The target, a DUF4397 domain-containing protein from Sphingobacteriaceae: MKTNSKFFNYCKLAAVALVAMVGFSACSNDDDNGITGDAYVRIVNAASGSSAQDFYLDSTKVSTKAVAYTESSAYMTTNSGNRLARFKTSGSTTVNSSSNVKLDAGKYYTIYYTGGASANANFVTTDERGKAAAGKAKVRFVHLSSFLADKVNLTIKNGATIVNNLAYKTASAYQEVAASSDFELIATGSNDSSIDLPGLNLASGASYTVYISGDNLLNLKVKAMVDEQ

The starting design, an 85-residue minibinder: SEAKKAYADLFNKFSDEIYDLAKKYKKDMKGMSKDDKWKYIWDKVKDKVKKDVDKAAEYGISFDDLKKALKIYVHFGPASQLIKD

Modelled complex:
């Protein structure tokens, strides 16, 4: 006997369940509540010319101090889950960015305010844990400068290129370099056009994220943040 | 400071003029290296730059520092998209 039934079409049943859950979506985070624990979030204001920003996850202000351009927070402990990340002008209700981010338990994130259209003004990285070997520093680069209109190469000063063709709003992989290494940006297709980066003082054994921001050469900034101490 | 503002005003003025020059002469520069395209653009603007730096002499602006910054603008900044081959 065939047991062919209309239950094979579970899309209709899933659509009905989805309609019921749409009725609860204003107060619901229950799709993600099966995954609980702490996530760790650092914030950065990488938007040149912006006011200082407060940071919110859902309806809760999680920042304790506003971040001005080039400033970053410590890693802050927060709940895991799908979260609505928003930067707001400090002392105001003005929302400058709004996007969902998935924060997995036990993971470390950096959320950068980049300016521009609200839905695109958050840039999020997952930050790797782990120290470097003695005599080495671990480093990755994040390109958040709209001034740097073409891709850039990151080169150890008087040494090898370690990142090729880093595009705007991308992050490189982590890699080890000699402690206290200095770097320069090299323009693709010009052997004598470079931008020296300031000394980053990358300590032996530590791990860093270095980000580049600015919409004009005169407000171009390079900052190193400690990822792992 | 007034000196930093004077420098920024000159840099921004000539970055805008260089962008317009790159747009205007894009066809004439086709096939040149990035360094030769810089030289071509610089030759068209350098006398104006020198004149304005001299007018701002009280602020001690280095002509060579401003030239270097404008070269970086051409090779890395928005004008770099106009001069790509």
């Amino acid at each position: 006997m065939k047991t062919n039934s209309k239950f094979f079409n579970y899309c209709k049943l899933a659509a009905v369940a989805l309609v019921a859950m749409v009725g609860f979506s204003a107060c619901s985070n229950d799709d993600d509540n099966g995954i609980t624990g702490d996530a760790y979030v650092r914030i950065v204001n990488a938007a040149s010319g912006s006011s200082a920003q407060d940071f919110y996850l859902d309806s809760t202000k999680v920042s304790t101090k506003a971040v001005a351009y080039t400033e970053s927070s410590a890693y802050m402990t927060t709940n895991s889950g799908n979260r609505l990340a928003r930067f707001k002008t400090s002392g105001s209700t003005t929302v400058n960015s709004s996007s969902n981010v998935k924060l997995d338990a036990g993971k470390y994130y950096t959320i950068y305010y980049t300016g521009g259209a609200s839905a695109n003004a958050n840039f999020v990285t997952t930050d790797e844990r782990g120290k470097a070997a003695a005599g080495k520093a671990k480093v990755r680069f994040v390109h958040l400068s709209s001034f740097l209109a073409d891709k850039v190469n990151l080169t150890i000063k008087n040494g090898a290129t370690i990142v090729n063709n880093l595009a705007y709003k991308t992050a490189s992989a982590y890699q080890e370099v000699a402690a206290s290494s200095d770097f320069e940006l090299i323009a693709t297709g010009s052997n004598d056009s470079s931008i020296d980066l300031p000394g980053l003082n990358l300590a032996s054994g530590a791990s860093y994220t270095v980000y580049i921001s600015g919409d004009n050469l005169l407000n171009l900034k390079v900052k190193a943040m400690v990822d792992e101490q | 400071s007034e000196a930093k503002k004077a420098y920024a005003d000159l840099f921004n003025k000539f970055s805008d003029e260089i962008y317009d020059l790159a747009k205007k002469y894009k066809k004439d520069m086709k096939g040149m290296s990035k360094d030769d395209k810089w030289k071509y653009i610089w030759d068209k603007v350098k006398d104006k730059v020198k004149k304005d730096v001299d007018k701002a002499a009280e602020y001690g602006i280095s002509f060579d520092d401003l030239k270097k910054a404008l070269k970086i603008y051409v090779h890395f900044g928005p004008a770099s998209q106009l001069i790509k081959d």

The site on the target combines strand residues (Val152, Leu185, Ile186, Ser194, Ile195) with loops spanning Phe147 to Asp150, Ala187 to Ser193 and Asn216 to Leu218. The binder's third helix sets Phe76 among the strands and adjoining loops, while Tyr7, Phe11 and Asn12 of its first helix meet the Asn216 loop. At the margins, binder Lys71 and Lys84 form salt bridges with target Asp192 and Asp150, respectively.

All structures and binding changes described here are computed predictions, not observations. Each step makes one substitution in the parent, the best design so far.

## Step 1: Pro78

With proline 78 changed to lysine, binding is predicted to be impaired. Proline, in the fourth helix, packs against target Phe147, whereas lysine finds no steady partner. Other contacts rearrange, and binder Phe11 and Asn12 lose theirs with target Leu218 and Asn216. A compact ring probably suits the aromatic surface better than a flexible, charged chain. The parent is retained.

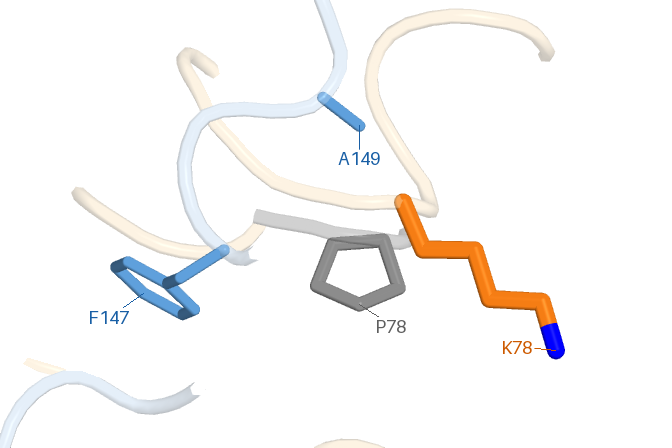
Proline 78 to lysine near target Phe147 and Ala149, with the old side chain gray, the new one orange and target residues blue. The close-ups each come from a single predicted structure, whose polar contacts are dashed; a bond that most other predictions lack is treated as absent in the text.

## Step 2: Ile72

For isoleucine 72 to valine, the predicted change in binding is a decrease. Both side chains reach from the third helix to target Ile195 and Leu217, so the contacts alone do not explain the loss. Valine, one carbon smaller, may cover this patch less fully. Isoleucine stays.

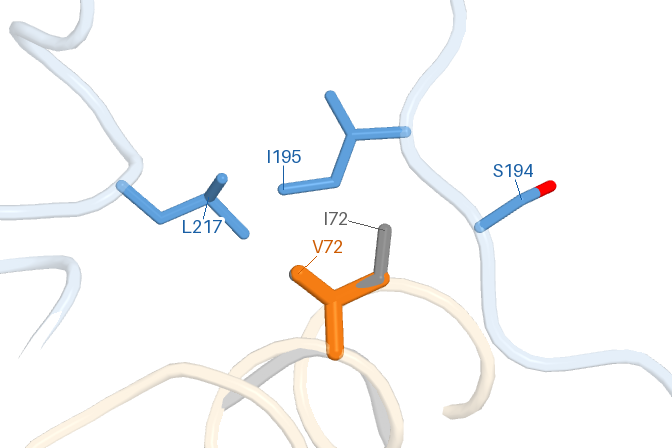
Isoleucine 72 to valine, with target Ser194, Ile195 and Leu217.

## Step 3: Asp52

With aspartate 52 changed to glutamate, the binder's modelled hold on the target is essentially unchanged. This second-helix position keeps its charge and makes no steady target contact in either form. Binder His75 gains a hydrogen bond and packing with target Ser190, to no evident benefit. The parent stands.

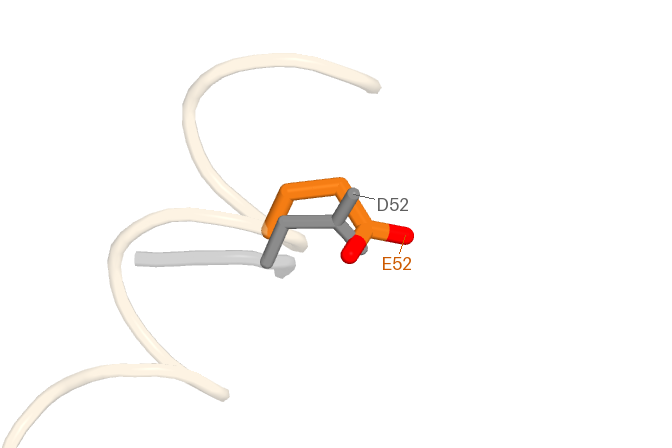
Aspartate 52 to glutamate, with no target residue close enough to draw.

## Step 4: Ile72

One would expect the isoleucine 72 to arginine variant to bind more tightly than the parent. Arginine preserves the packing on target Ile195 and Leu217 and adds a hydrogen bond to the backbone of Ser194. A long hydrocarbon stem with a charged tip plausibly suits a place where nonpolar side chains lie beside exposed backbone. This variant becomes the parent.

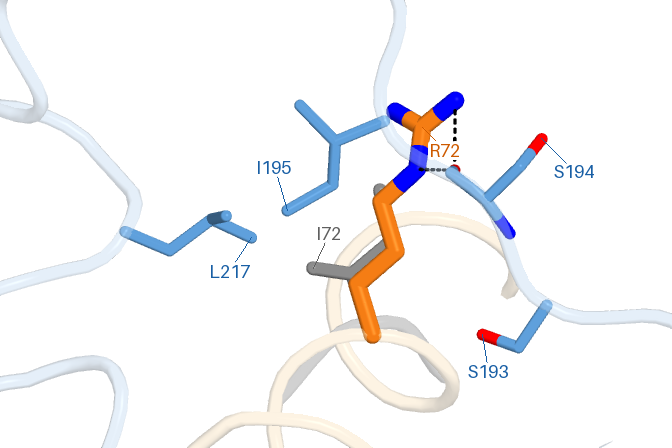
Isoleucine 72 to arginine, with target Ser193, Ser194, Ile195 and Leu217.

## Step 5: His75

On changing histidine 75 to leucine, predicted binding is severely impaired. The third-helix histidine packs against target Ser193 and hydrogen-bonds to it. Leucine cannot form that bond and only grazes Ala187, Ser190 and Ser193, while binder Asn12 also loses its bond to target Asn216. This serine-rich loop appears to need a polar partner, and histidine is kept.

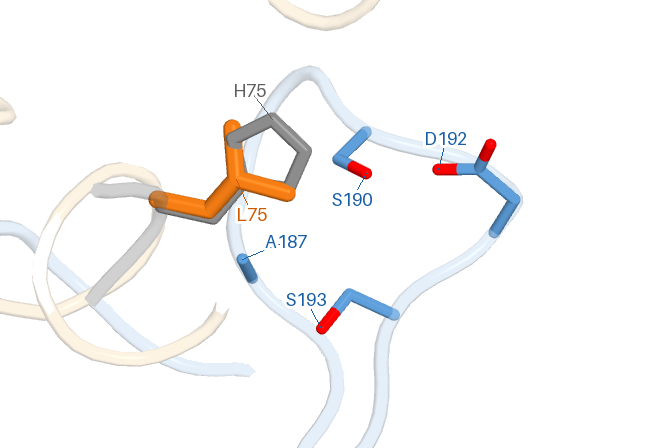
Histidine 75 to leucine, with target Ala187, Ser190, Asp192 and Ser193.

## Step 6: Ala8

For alanine 8 to tyrosine, the computed effect on binding is a large decrease. Alanine, in the first helix, hardly reaches target Leu218, whereas tyrosine packs against it. That added contact does not account for the result, though the bulky ring may disturb how the helix sits. The substitution is discarded.

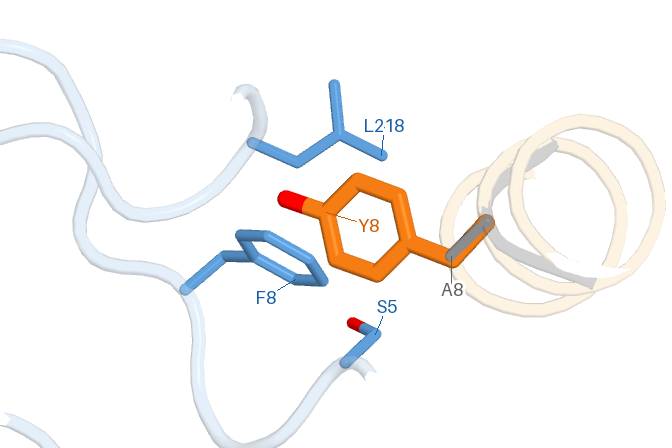
Alanine 8 to tyrosine, with the old binder laid onto the new pose and target Ser5, Phe8 and Leu218 drawn.

## Step 7: Phe11

With phenylalanine 11 changed to tryptophan, the predicted hold loosens sharply. Phenylalanine lies against target Leu217 and Leu218, a good nonpolar match. The variant cannot be placed on the target with confidence, so its contacts are unknown, but the larger indole may not fit. Phenylalanine remains.

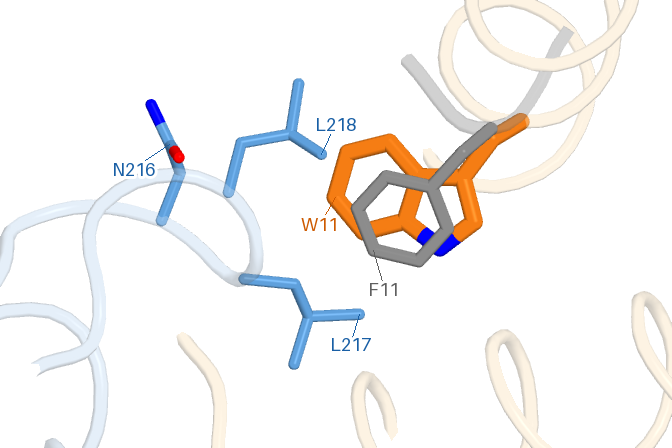
Phenylalanine 11 to tryptophan, with target Asn216, Leu217 and Leu218.

## Step 8: Phe76

The phenylalanine 76 to histidine variant would be expected to bind far more weakly than the parent. Phenylalanine packs among target Leu148, Val152, Leu185, Ile186, Ala187, Ser193, Ser194 and Ile195, and its backbone hydrogen-bonds to that of Ala149. No reliable pose emerges with histidine, whose smaller, polar ring is probably a poor match for this largely hydrophobic pocket. The parent is retained.

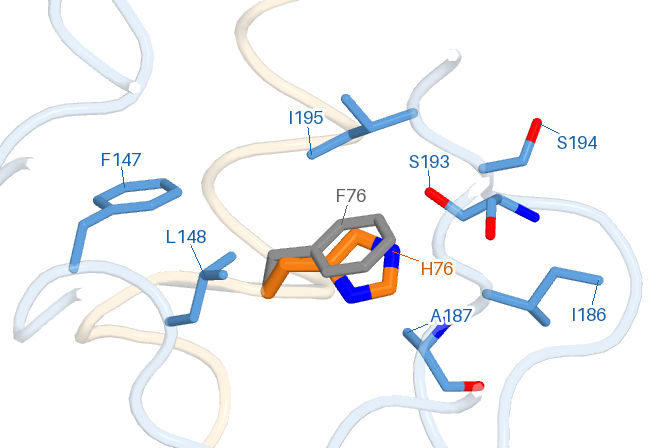
Phenylalanine 76 to histidine, laid onto the parent's pose, with target Phe147, Leu148, Ile186, Ala187 and Ser193 to Ile195.

## Step 9: Gln81

With glutamine 81 changed to leucine, binding is predicted to improve. The fourth-helix glutamine touches target Ala149 and hydrogen-bonds to its backbone. Leucine gives up that bond but packs on both Ala149 and Asp150. Binder Lys84 also settles against Asp150, while binder Asp35 loses its bond to target Ser190. Broader packing seems to outweigh hydrogen bonds that water could supply instead. Leu81 is carried forward.

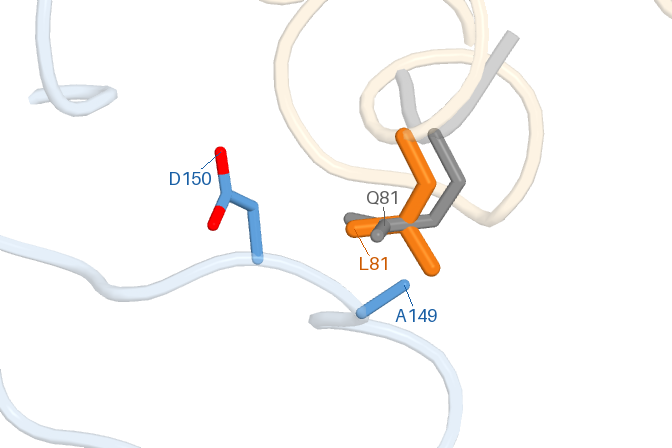
Glutamine 81 to leucine, with target Ala149 and Asp150.

## Step 10: Arg72

For arginine 72 to lysine, the predicted change in binding is negligible. Lysine keeps the contact with target Leu217 but loses those with Ile195 and the Ser194 backbone, while binder Asp35 and His75 gain hydrogen bonds to target Ser190. Either these gains compensate, or length and positive charge matter more than arginine's particular bond. Arginine stays.

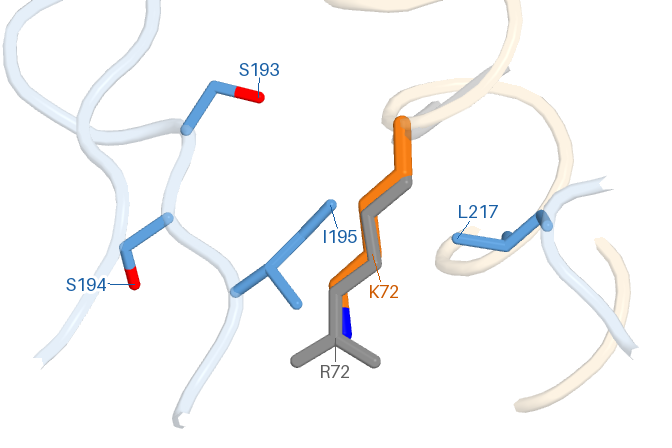
Arginine 72 to lysine, with target Ser193, Ser194, Ile195 and Leu217.

## Step 11: Lys48

With lysine 48 changed to arginine, the computed hold stays about the same. Neither side chain makes steady contact with the target from this second-helix position, and the charge is conserved, so the interface presumably feels little difference. The parent stands.

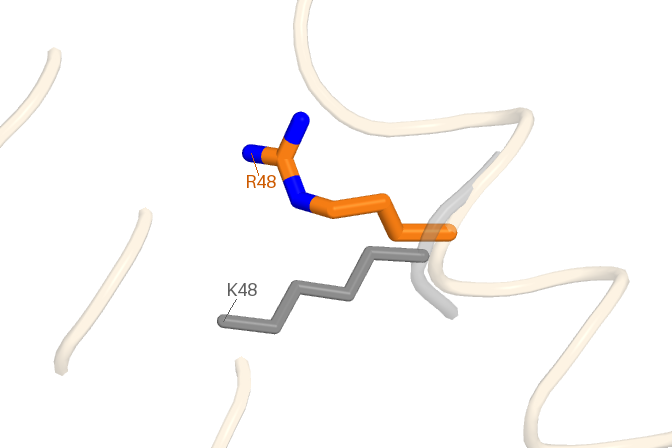
Lysine 48 to arginine, with no target residue close enough to draw.

## Step 12: Ala69

One would expect the alanine 69 to aspartate variant to bind more tightly than the parent. In the third helix, alanine only brushes target Leu217, whereas aspartate packs against it. Binder Lys34 also gains packing on target Thr188. A carboxylate is an unusual partner for leucine, so any direct benefit probably comes from the added reach. This variant becomes the parent.

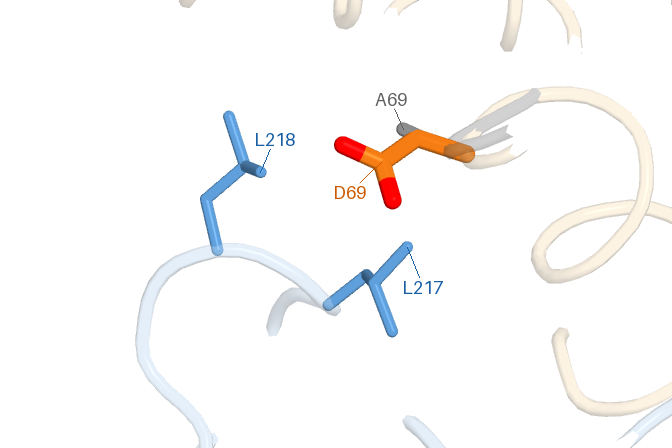
Alanine 69 to aspartate, with target Leu217 and Leu218.

## Step 13: Phe76

On changing phenylalanine 76 to alanine, predicted binding is greatly impaired. The substitution removes the ring that fills the pocket around target Leu148, Leu185 and Ile195, and the variant has no dependable pose. A methyl group is nonpolar but presumably much too small to anchor the binder. Phenylalanine is kept.

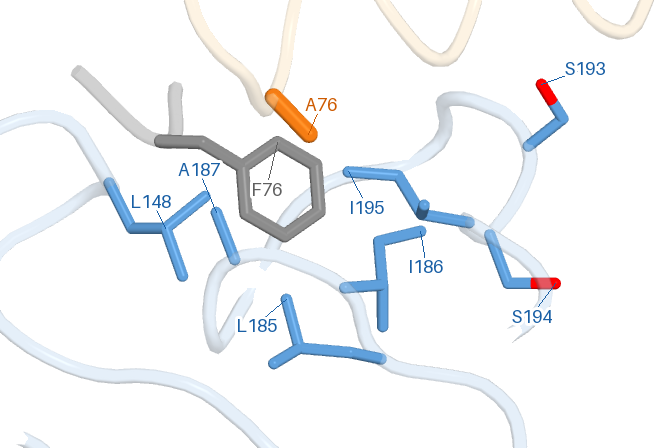
Phenylalanine 76 to alanine, with target Leu148, Leu185 to Ala187 and Ser193 to Ile195.

## Step 14: Asp35

For aspartate 35 to tyrosine, the computed change in binding is close to none. The second-helix aspartate can hydrogen-bond to target Ser190 but lies near the like charge of Asp192. Tyrosine loses both the bond and the repulsion, and only skims Asp192. The two effects may cancel, or both may be small. Aspartate stays.

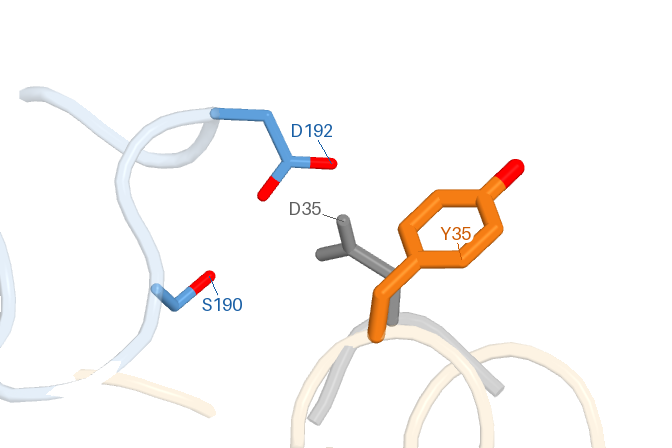
Aspartate 35 to tyrosine, with target Ser190 and Asp192.

## Step 15: Lys84

With lysine 84 changed to tyrosine, the modelled hold loosens. From the binder's C-terminal loop, lysine packs on target Asp150 and forms a salt bridge with it. Tyrosine scarcely touches that residue, and binder Leu81 loses contact with it too. Binder Lys34 takes up a salt bridge to Asp150, apparently without making good the loss. Lys84 is retained.

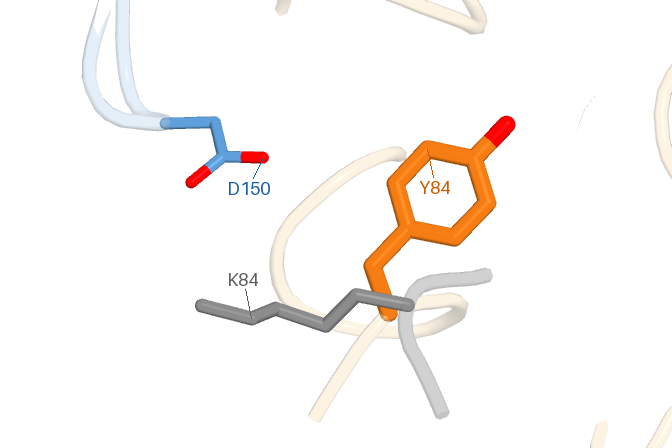
Lysine 84 to tyrosine, with target Asp150.

## Step 16: Phe76

The phenylalanine 76 to tyrosine variant would be expected to bind more weakly than the parent. Tyrosine keeps most of the pocket contacts and adds hydrogen bonds to the backbone of target Leu185, Ala187 and Ser193. It loses the packing on Ser194, and binder Lys34 no longer packs on target Thr188. Burying a hydroxyl probably costs more, in lost water or crowding, than the new bonds repay. Phenylalanine remains.

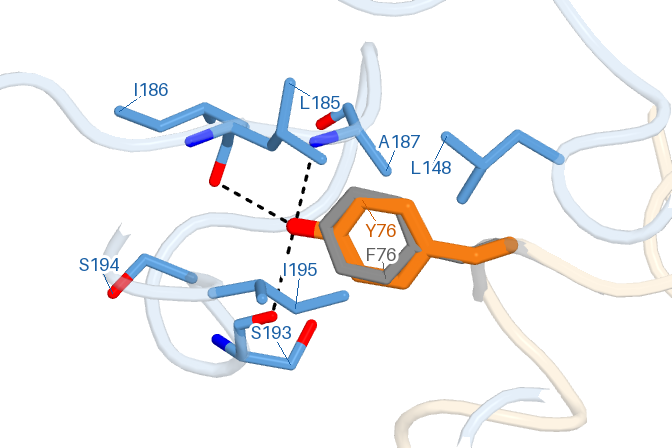
Phenylalanine 76 to tyrosine, with target Leu148, Leu185 to Ala187 and Ser193 to Ile195.

## The resulting design

The best design carries isoleucine 72 to arginine, glutamine 81 to leucine and alanine 69 to aspartate. It has a confidently modelled interface and is predicted to bind far better than the starting design.

Its sequence: SEAKKAYADLFNKFSDEIYDLAKKYKKDMKGMSKDDKWKYIWDKVKDKVKKDVDKAAEYGISFDDLKKDLKRYVHFGPASLLIKD

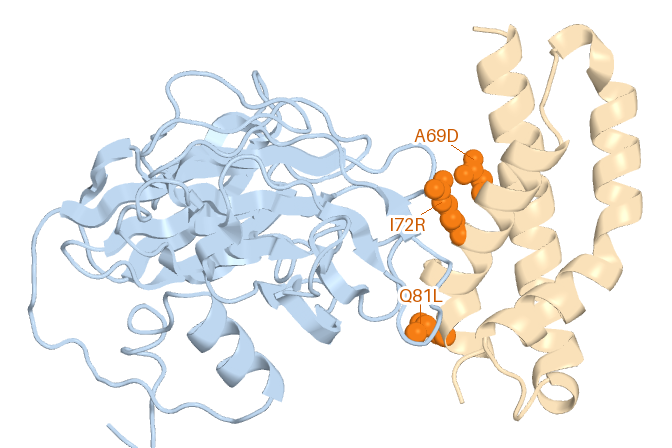
The final complex, target pale blue and binder pale orange, with side chains that differ from the start as orange spheres.

## What the target asks of a binder

The predictions favor phenylalanine at binder position 76 as the anchor in the hydrophobic pocket, ahead of smaller or more polar side chains. Around it, they favor Phe11 against target Leu217 and Leu218, the polar His75 at target Ser193, Pro78 on target Phe147 and a positive Lys84 at target Asp150.

The predicted gains lie at the rim: a long, basic side chain at binder position 72, leucine at 81 and aspartate at 69. Positions 35, 48 and 52 tolerate the substitutions tried. The predictions weigh against bulkier residues at 8 and 11, a shorter one at 72, and leucine at 75. They also caution against adding contacts for their own sake, since tyrosine at 8 or 76 makes new ones yet lowers predicted binding.